# Mutations in a Nanobody Against a YwpF-like Protein

The target is a YwpF-like protein from Bacillales, and the binder is a nanobody; both chains are numbered sequentially from their first residue.

Target sequence: MKTFKLLQLEVQGQDLPLEDGVIINQENSRQSWLLEAFLTEDMNAFLTPLLEEQTVVHARAVISFPDNEPAPFELVVRAIKPIGERVSVLFSGKLVARRQQYAEQLLASLLAEDLSEEQLLTQFKTGMRNRPRL

Starting nanobody, the first parent sequence: QVQLVESGGGLVQAGGSLRLSCAASGRTFDIILMGWFRQAPGKERDIVAAILIRYGTTYYADSVKGRFTISRDNAKNTVYLQMNSLKPEDTAVYYCNAGKEGGGDYELDDSWGQGTQVTVSS

The predicted pose of the binder on its target:
């Protein structure tokens, strides 16, 4: 299990007023993650429906350093804890494969299939174009 | 380094209860999360419950929600898992883990406990 500083979080296009946060990679075969966002104000009108409906949302997170490219996630709100006028929000979900990370995962998958060099190259090119689920 | 010690496992009948403990010692000042994981025979280690230390926010796997409660004694750096209404499918080795602030992909040093066996009989 590895942890990282969460610096910015956008959920469904809405920038959250993040004061503090942590992101946890559970390092299991399901590639599951936990994100805690401590917000400077509650966002109950936005967050409560997501929690009650267990809505899968698209999110973008800046991790570890401010200049890092935002990482895309598919998340579900798991808990909302009021702390005075602030709130701690817990999400769980998966990192959506970025272009580079997807390419590495695709290549590893194809290498396990005992393909010829020509088949490997062809299927890699096709896979990068079509982005099949891995 | 952080050392983790689990205790409280055992054999219990279905519908019974157990309380697990995980004591953290050593370099504990940068722990931001403590959690319980379990591994049944032939299965992966999966998260059961976690507590985020700064604000006390808790997480539960859907399979244990409403039956299990995670709690923490801040003075002792100890985390508890109260397991109620136990089912045979809860049978597993239960592991404690601690997540540290500032960790990254450079450090693969996980702070896992040795595990404690929980067996739930019919």
């Amino acid at each position: 299990m590895k942890t990282f500083k969460l610096l910015q979080l956008e959920v469904q296009g809405q920038d959250l007023p993040l004061e503090d946060g942590v992101i946890i990679n559970q390092e299991n075969s399901r590639q599951s993650w936990l994100l805690e966002a401590f917000l400077t104000e509650d966002m109950n009108a936005f967050l409560t429906p997501l929690l009650e409906e267990q809505t899968v949302v698209h999110a973008r997170a800046v991790i570890s350093f401010p200049d890092n490219e935002p990482a895309p996630f598919e998340l579900v709100v798991r808990a909302i804890k009021p702390i005075g006028e602030r709130v701690s929000v817990l999400f769980s979900g998966k990192l959506v494969a970025r272009r580079q990370q997807y390419a590495e995962q695709l290549l590893a998958s194809l290498l396990a299939e005992d393909l010829s060099e020509e088949q490997l190259l062809t299927q890699f090119k096709t896979g990068m174009r079509n982005r099949p689920r891995l | 380094q952080v050392q983790l010690v689990e205790s409280g496992g055992g054999l219990v009948q279905a519908g019974g209860s157990l309380r697990l403990s995980c004591a953290a010692s050593g370099r504990t000042f940068d722990i931001i999360l403590m959690g319980w994981f379990r591994q049944a025979p032939g299965k992966e280690r999966d998260i059961v419950a976690a507590i985020l230390i700064r604000y006390g926010t808790t997480y539960y796997a859907d399979s244990v929600k409403g039956r299990f409660t995670i709690s923490r004694d801040n003075a002792k750096n100890t985390v508890y898992l109260q397991m109620n209404s136990l089912k045979p499918e809860d049978t597993a080795v239960y592991y404690c883990n601690a997540g540290k602030e500032g960790g990254g992909d450079y450090e693969l040093d996980d702070s896992w406990g040795q595990g404690t066996q929980v067996t739930v009989s019919s």

Every structure, gain, loss and neutral result described here is a computational estimate, not a laboratory measurement.

## Leu52 to Lys with Asn97 to Tyr

This double mutant changes Leu52 in CDR2 and Asn97 in CDR3. It ranks far worse than the parent sequence, which therefore stays in place. In the parent, Leu52 lies against the target's Glu36 and Leu90, while Asn97 makes only slight contact with the target's Met1. The model finds no reliable placement for the mutant, so there are no new contacts to read. A charged lysine is probably a poor neighbor for Leu90, but with two mutations made together the loss cannot be assigned to either one.

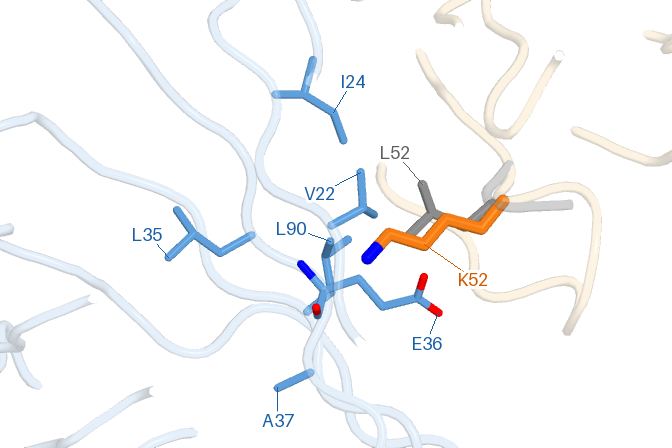
Leu52 to Lys in close-up, with the old side chain in gray, the new one in orange and the target's Val22, Ile24, Leu35, Glu36, Ala37 and Leu90 in blue; the mutant is laid onto the parent's pose. Throughout, dashed lines are the polar contacts of just the one model drawn; some don't hold up in repeat predictions, and the text doesn't count them.

## Arg54 to Gly

Arg54, in CDR2, becomes glycine. The mutation is predicted to be severely damaging, and the parent sequence is kept. Arg54 forms a salt bridge with the target's Asp20, pairing a positive charge with a negative one. Glycine has no side chain and cannot replace that pairing, which is the likely reason the predicted complex loses its defined arrangement.

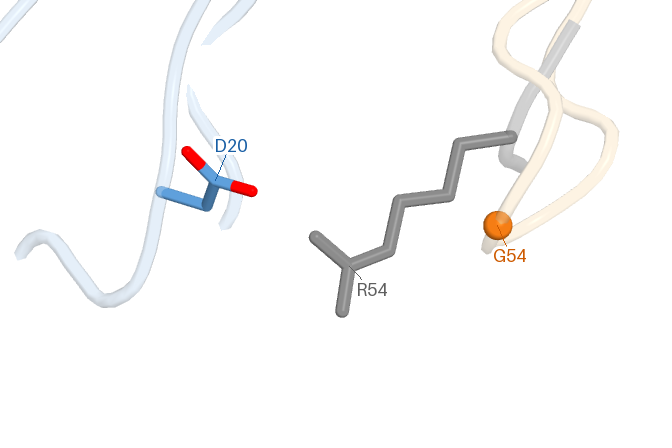
Arg54 to Gly in close-up, beside the target's Asp20.

## Arg54 to Leu

The same CDR2 position now receives leucine, again starting from Arg54. Predicted affinity is far lower, and the parent sequence does not change. Leucine restores some of the bulk that glycine lacks, but it carries no charge to answer the target's Asp20. The model again fails to settle on a binding pose. Taken with the glycine mutant, this suggests that the positive charge matters here and that bulk alone is no substitute.

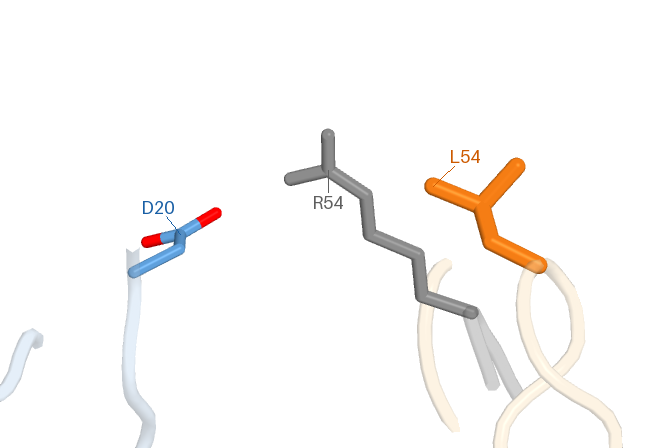
Arg54 to Leu in close-up, beside the target's Asp20.

## Leu52 to Ala

Here Leu52 in CDR2 is changed alone, to alanine. The mutant ranks far worse, so leucine remains in the parent sequence. Alanine is nonpolar like leucine but much smaller, and it probably cannot fill the same space against the target's Glu36 and Leu90. No dependable pose emerges. This single mutation shows that position 52 is sensitive in its own right, something the earlier double mutant could not establish.

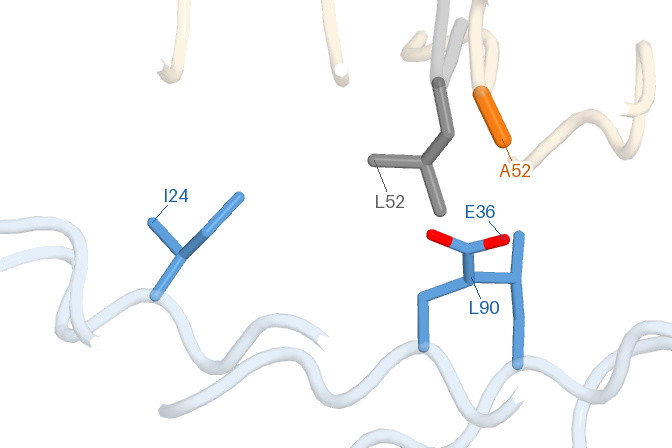
Leu52 to Ala in close-up, with the target's Ile24, Glu36 and Leu90.

## Tyr55 to Arg

Tyr55, also in CDR2, becomes arginine. Predicted affinity is far higher, and Arg55 is carried forward in a new parent sequence. Tyr55 rests against the target's Phe38, Ile83 and Ser88, and its backbone hydrogen-bonds to the target's Lys81. Arg55 keeps all of these contacts. It also reaches Asp20 and forms salt bridges with both Asp20 and Glu36 of the target. The gain plausibly comes from placing a positive charge near two acidic residues without giving up the existing contacts.

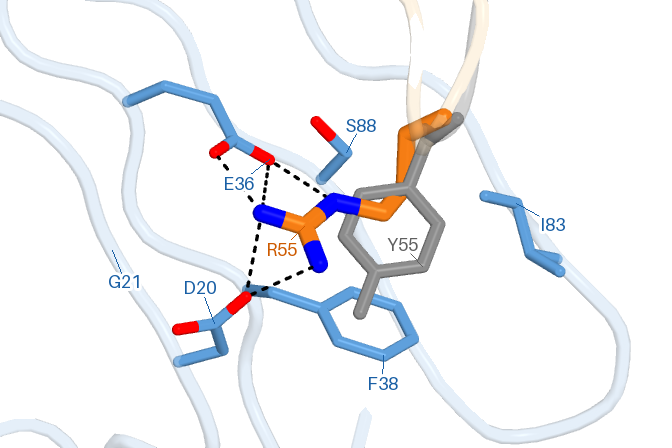
Tyr55 to Arg in close-up, with the target's Asp20, Gly21, Glu36, Phe38, Ile83 and Ser88.

## Tyr59 to Met with Asp109 to Ser

This mutant pairs a change at Tyr59 in CDR2 with one at Asp109 in CDR3. It ranks far worse than the parent sequence, and neither mutation is kept. Tyr59 lies against the target's Leu34, Arg78 and Leu90, whereas Asp109 has no lasting contact with the target. The mutant's pose is too uncertain to interpret. Methionine is nonpolar but lacks tyrosine's aromatic ring, which may matter here, though the effect of Asp109 to Ser cannot be separated out.

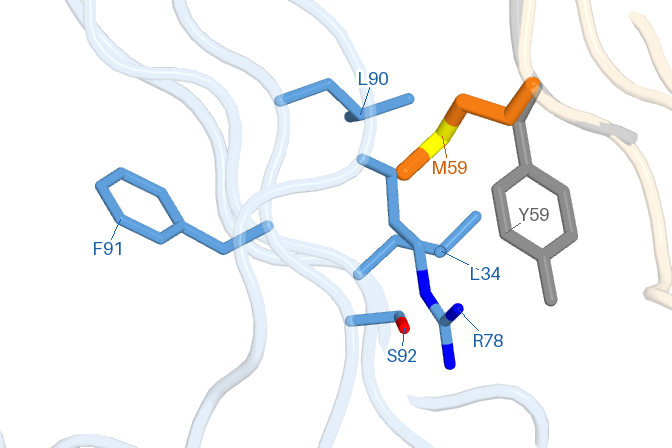
Tyr59 to Met in close-up, laid onto the parent's pose, with the target's Leu34, Arg78, Leu90, Phe91 and Ser92.

## Gly99 to Ser

Gly99, in CDR3, becomes serine. In this parent sequence the mutation is predicted to be strongly damaging, and glycine is retained. Gly99 only grazes the target's Met1 and Thr3. Serine adds a small polar side chain, but the model offers no convincing pose in which to see what that side chain does. The contacts therefore do not explain the loss.

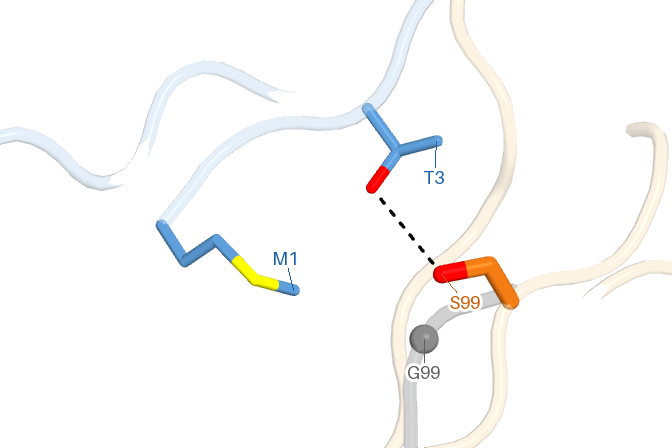
Gly99 to Ser in close-up, with the target's Met1 and Thr3.

## Tyr106 to Phe

Tyr106, in CDR3, becomes phenylalanine, which amounts to removing one hydroxyl group. The mutant ranks worse, and Tyr106 stays in the parent sequence. Tyr106 has no lasting contact with the target, while Phe106 settles against the target's Phe4. An added contact between aromatic residues would not by itself predict a loss, so the listed contacts leave this result unexplained.

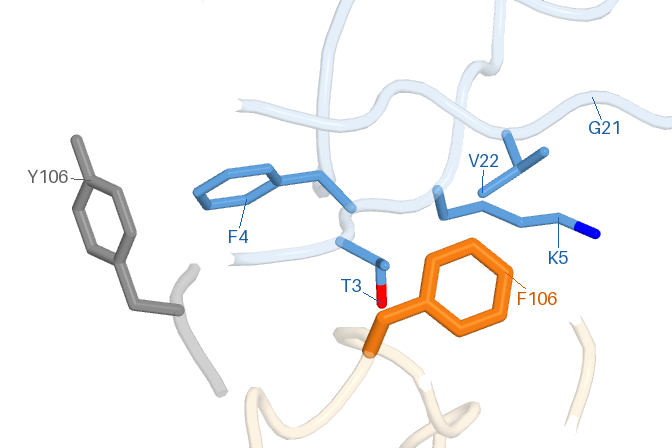
Tyr106 to Phe in close-up, the parent laid onto the mutant's pose, with the target's Thr3, Phe4, Lys5, Gly21 and Val22.

## Tyr59 to Glu

Tyr59 in CDR2 is now changed alone, to glutamate. Predicted affinity is far lower, and the parent sequence keeps its tyrosine. Glu59 still touches the target's Leu34 and Leu90 but no longer lies against Arg78. Nearby, the binder's Arg55 shifts its packing from Asp20 to Glu36, and the side chain of Glu44 loses its hydrogen bond to the backbone of the target's Ser29. The backbone of Leu108 gains a hydrogen bond to the target's Lys2, while Asp110 comes close to Glu27, which has the same charge. A likely reason for the loss is that a negatively charged side chain suits the two leucines less well than an aromatic one.

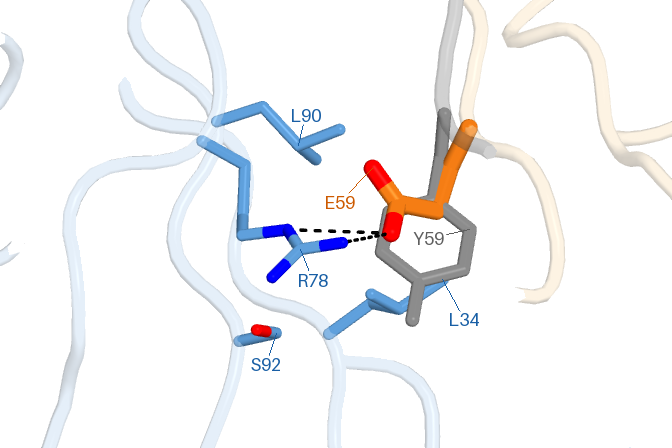
Tyr59 to Glu in close-up, with the target's Leu34, Arg78, Leu90 and Ser92.

## Arg55 to Asn with Asn97 to Thr

This double mutant replaces Arg55 in CDR2 and Asn97 in CDR3. It ranks far worse, so both original residues stay in the parent sequence. Arg55 holds salt bridges with the target's Asp20 and Glu36, and Asn97 lies against Met1. The model cannot place the mutant with confidence. Asparagine is shorter and uncharged, so it cannot replace the salt bridges. That probably contributes to the loss, although the part played by Asn97 to Thr remains unknown.

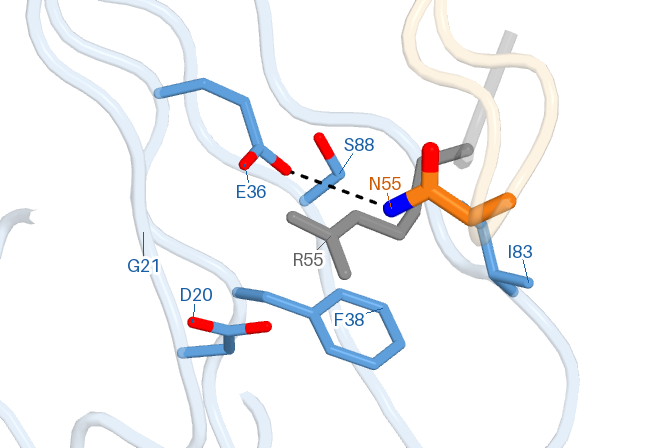
Arg55 to Asn in close-up, with the target's Asp20, Gly21, Glu36, Phe38, Ile83 and Ser88.

## Leu33 to Val with Leu108 to Pro

One mutation falls at Leu33 in CDR1 and the other at Leu108 in CDR3. Together they are predicted to be highly advantageous, and both enter the new parent sequence. Val33 keeps leucine's contacts with the target's Met1 and Ile24, while Pro108 has only a light touch on Lys2, where Leu108 packed more fully. Elsewhere, Asn97 stops packing against Met1, but its side chain now hydrogen-bonds to Met1's backbone. The backbone of Gly102 gains a hydrogen bond to Thr3, and Glu44 loses the one to Ser29's backbone. The new hydrogen bonds may help, but nothing here shows which mutation deserves the credit.

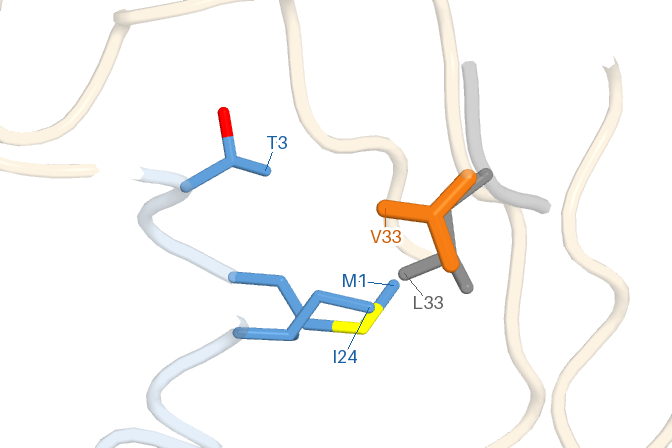
Leu33 to Val in close-up, with the target's Met1, Thr3 and Ile24.

## Glu107 to Asp

Glu107, in CDR3, becomes aspartate, which has the same charge on a shorter side chain. The mutation is predicted to be tolerated, with affinity about level, and the parent sequence is left as it is. In both versions the backbone of residue 107 hydrogen-bonds to the target's Lys2. The binder's Asp110 gains a salt bridge with Lys2, yet the ranking hardly moves. The unchanged contact at position 107 probably accounts for much of this neutrality.

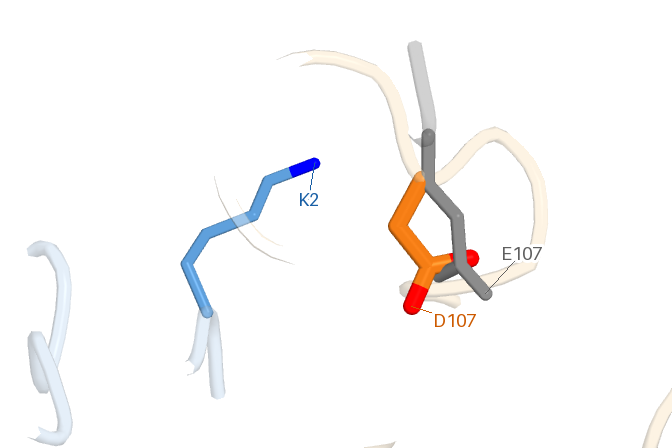
Glu107 to Asp in close-up, beside the target's Lys2.

## Gly35 to Ile

Gly35, in CDR1, becomes isoleucine. The mutant ranks worse, and the parent sequence retains glycine. Gly35 makes only slight contact with the target's Met1, whereas Ile35 packs firmly against it. Around it, Val33 loses its contact with Met1, Asn97 exchanges its hydrogen bond to Met1's backbone for simple packing, and Gly102 loses its backbone hydrogen bond to Thr3. The added bulk probably disturbs neighboring contacts that are worth more than the one it creates.

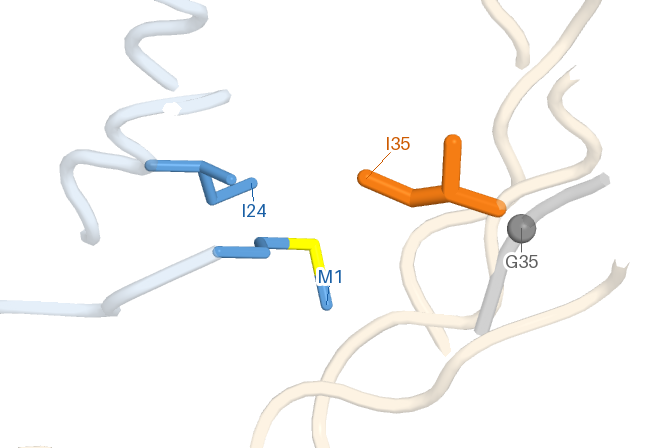
Gly35 to Ile in close-up, with the target's Met1 and Ile24.

## Gly102 to Pro

Gly102, in CDR3, becomes proline. Predicted affinity is about the same, and the mutation is not carried forward. Gly102 hydrogen-bonds through its backbone to the target's Thr3. Pro102 instead lies against Thr3, Phe4 and Lys5, while the neighboring Gly103 and Gly104 lose their backbone-to-backbone hydrogen bonds with Thr3. The extra packing may roughly offset the lost hydrogen bonds.

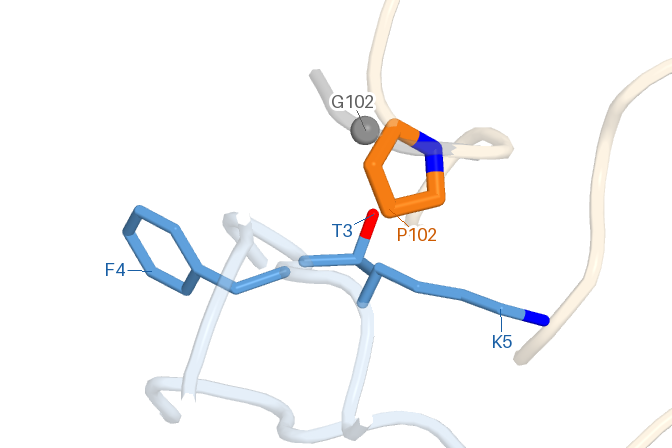
Gly102 to Pro in close-up, with the target's Thr3, Phe4 and Lys5.

## Thr57 to Asn

Thr57, in CDR2, becomes asparagine. The mutant ranks level with the parent sequence, which keeps its threonine. Thr57 hydrogen-bonds to the target's Ser88 and lies against Leu90. Asn57 keeps the bond to Ser88, adds a side-chain hydrogen bond to Ser88's backbone and touches Lys81, but gives up Leu90. The backbone of Gly56 also gains a hydrogen bond to Lys81. Both side chains are polar and can bond to Ser88, which may be why the exchange is neutral.

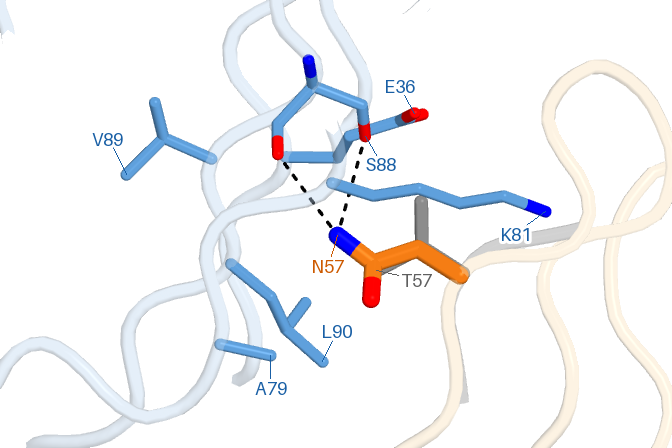
Thr57 to Asn in close-up, with the target's Glu36, Ala79, Lys81, Ser88, Val89 and Leu90.

## Gly99 to Ser in the Val33, Pro108 parent

The CDR3 mutation Gly99 to Ser returns, this time in a parent that carries Val33 and Pro108 as well as Arg55. Here it ranks better, and Ser99 is carried forward. Its side chain hydrogen-bonds to the backbones of the target's Met1 and Thr3 and to Thr3's side chain, and it also packs against Met1. Glu44 gains contact with Asn28 and a hydrogen bond to Ser29's backbone, while Leu52 reaches Ile24. In exchange, Asn97 loses its hydrogen bond to Met1's backbone, and Lys100 and Gly102 lose their backbone hydrogen bonds to Thr3. Serine's small polar side chain probably makes up for those losses. The opposite result in the earlier parent suggests that the surrounding sequence decides whether serine helps, though the role of Val33 cannot be separated from that of Pro108.

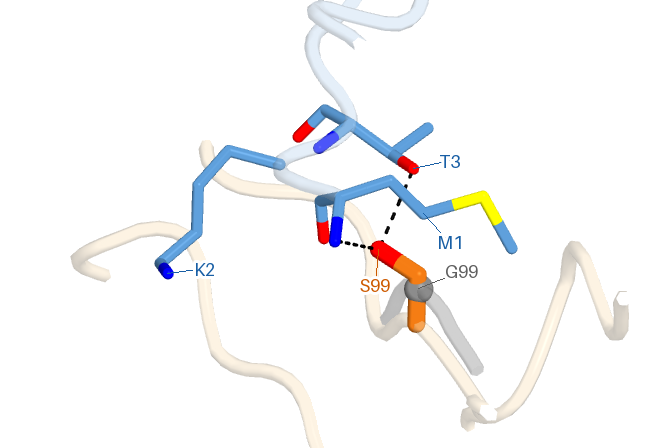
Gly99 to Ser in close-up, with the target's Met1, Lys2 and Thr3.

## The resulting design

The best design overall is this last parent sequence, which carries Leu33 to Val, Tyr55 to Arg, Gly99 to Ser and Leu108 to Pro. It ranks far better than the starting nanobody, and its predicted pose is confident.

Final nanobody sequence: QVQLVESGGGLVQAGGSLRLSCAASGRTFDIIVMGWFRQAPGKERDIVAAILIRRGTTYYADSVKGRFTISRDNAKNTVYLQMNSLKPEDTAVYYCNASKEGGGDYEPDDSWGQGTQVTVSS

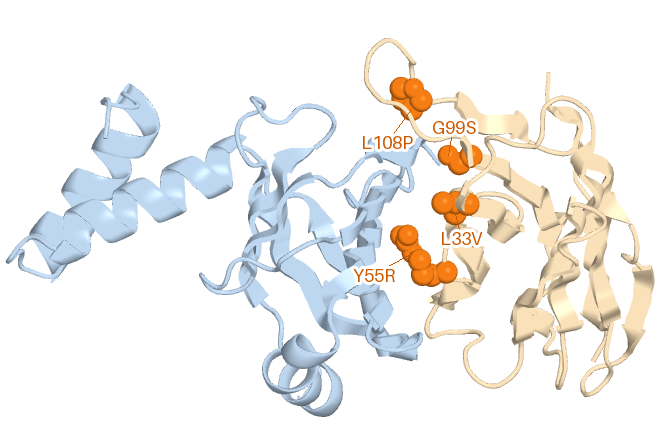
The whole complex, with the target in pale blue, the nanobody in pale orange and the side chains that differ from the start shown as orange spheres.

## What this target wants from a binder

The predictions favor a CDR2 that combines positive charge with well-fitted nonpolar and aromatic packing. Position 54 calls for arginine to pair with the target's Asp20, since neither glycine nor leucine is a workable replacement. Position 55 also favors arginine, which reaches Asp20 and Glu36 while keeping the contacts tyrosine already makes. Asparagine fares badly there, though only in a double mutant.

Position 52 needs a nonpolar side chain larger than alanine. Lysine also fails there, but alongside a second mutation. Position 59 favors tyrosine against Leu34, Arg78 and Leu90: glutamate is clearly damaging by itself, while the case against methionine is confounded by its partner. Position 57 is more forgiving and accepts either threonine or asparagine, both of which bond to Ser88.

Along the target's first few residues, fit depends on context. Valine at 33 and proline at 108 are favored as a pair, with their separate effects unknown. Serine at 99 is favored beside them but not in the earlier parent. Position 35 is better left as glycine than filled with isoleucine. Positions 102 and 107 tolerate the single changes tried, and tyrosine is preferred over phenylalanine at 106 for reasons the contacts do not reveal.

Binder residues Glu44 and Asp46 form salt bridges with the target's Arg30 in the final model, but neither is ever mutated, so their importance is untested. Overall, the predictions advise against removing the positive charges that face Asp20 and Glu36, shrinking Leu52, placing a negative charge at position 59, or adding bulk at position 35.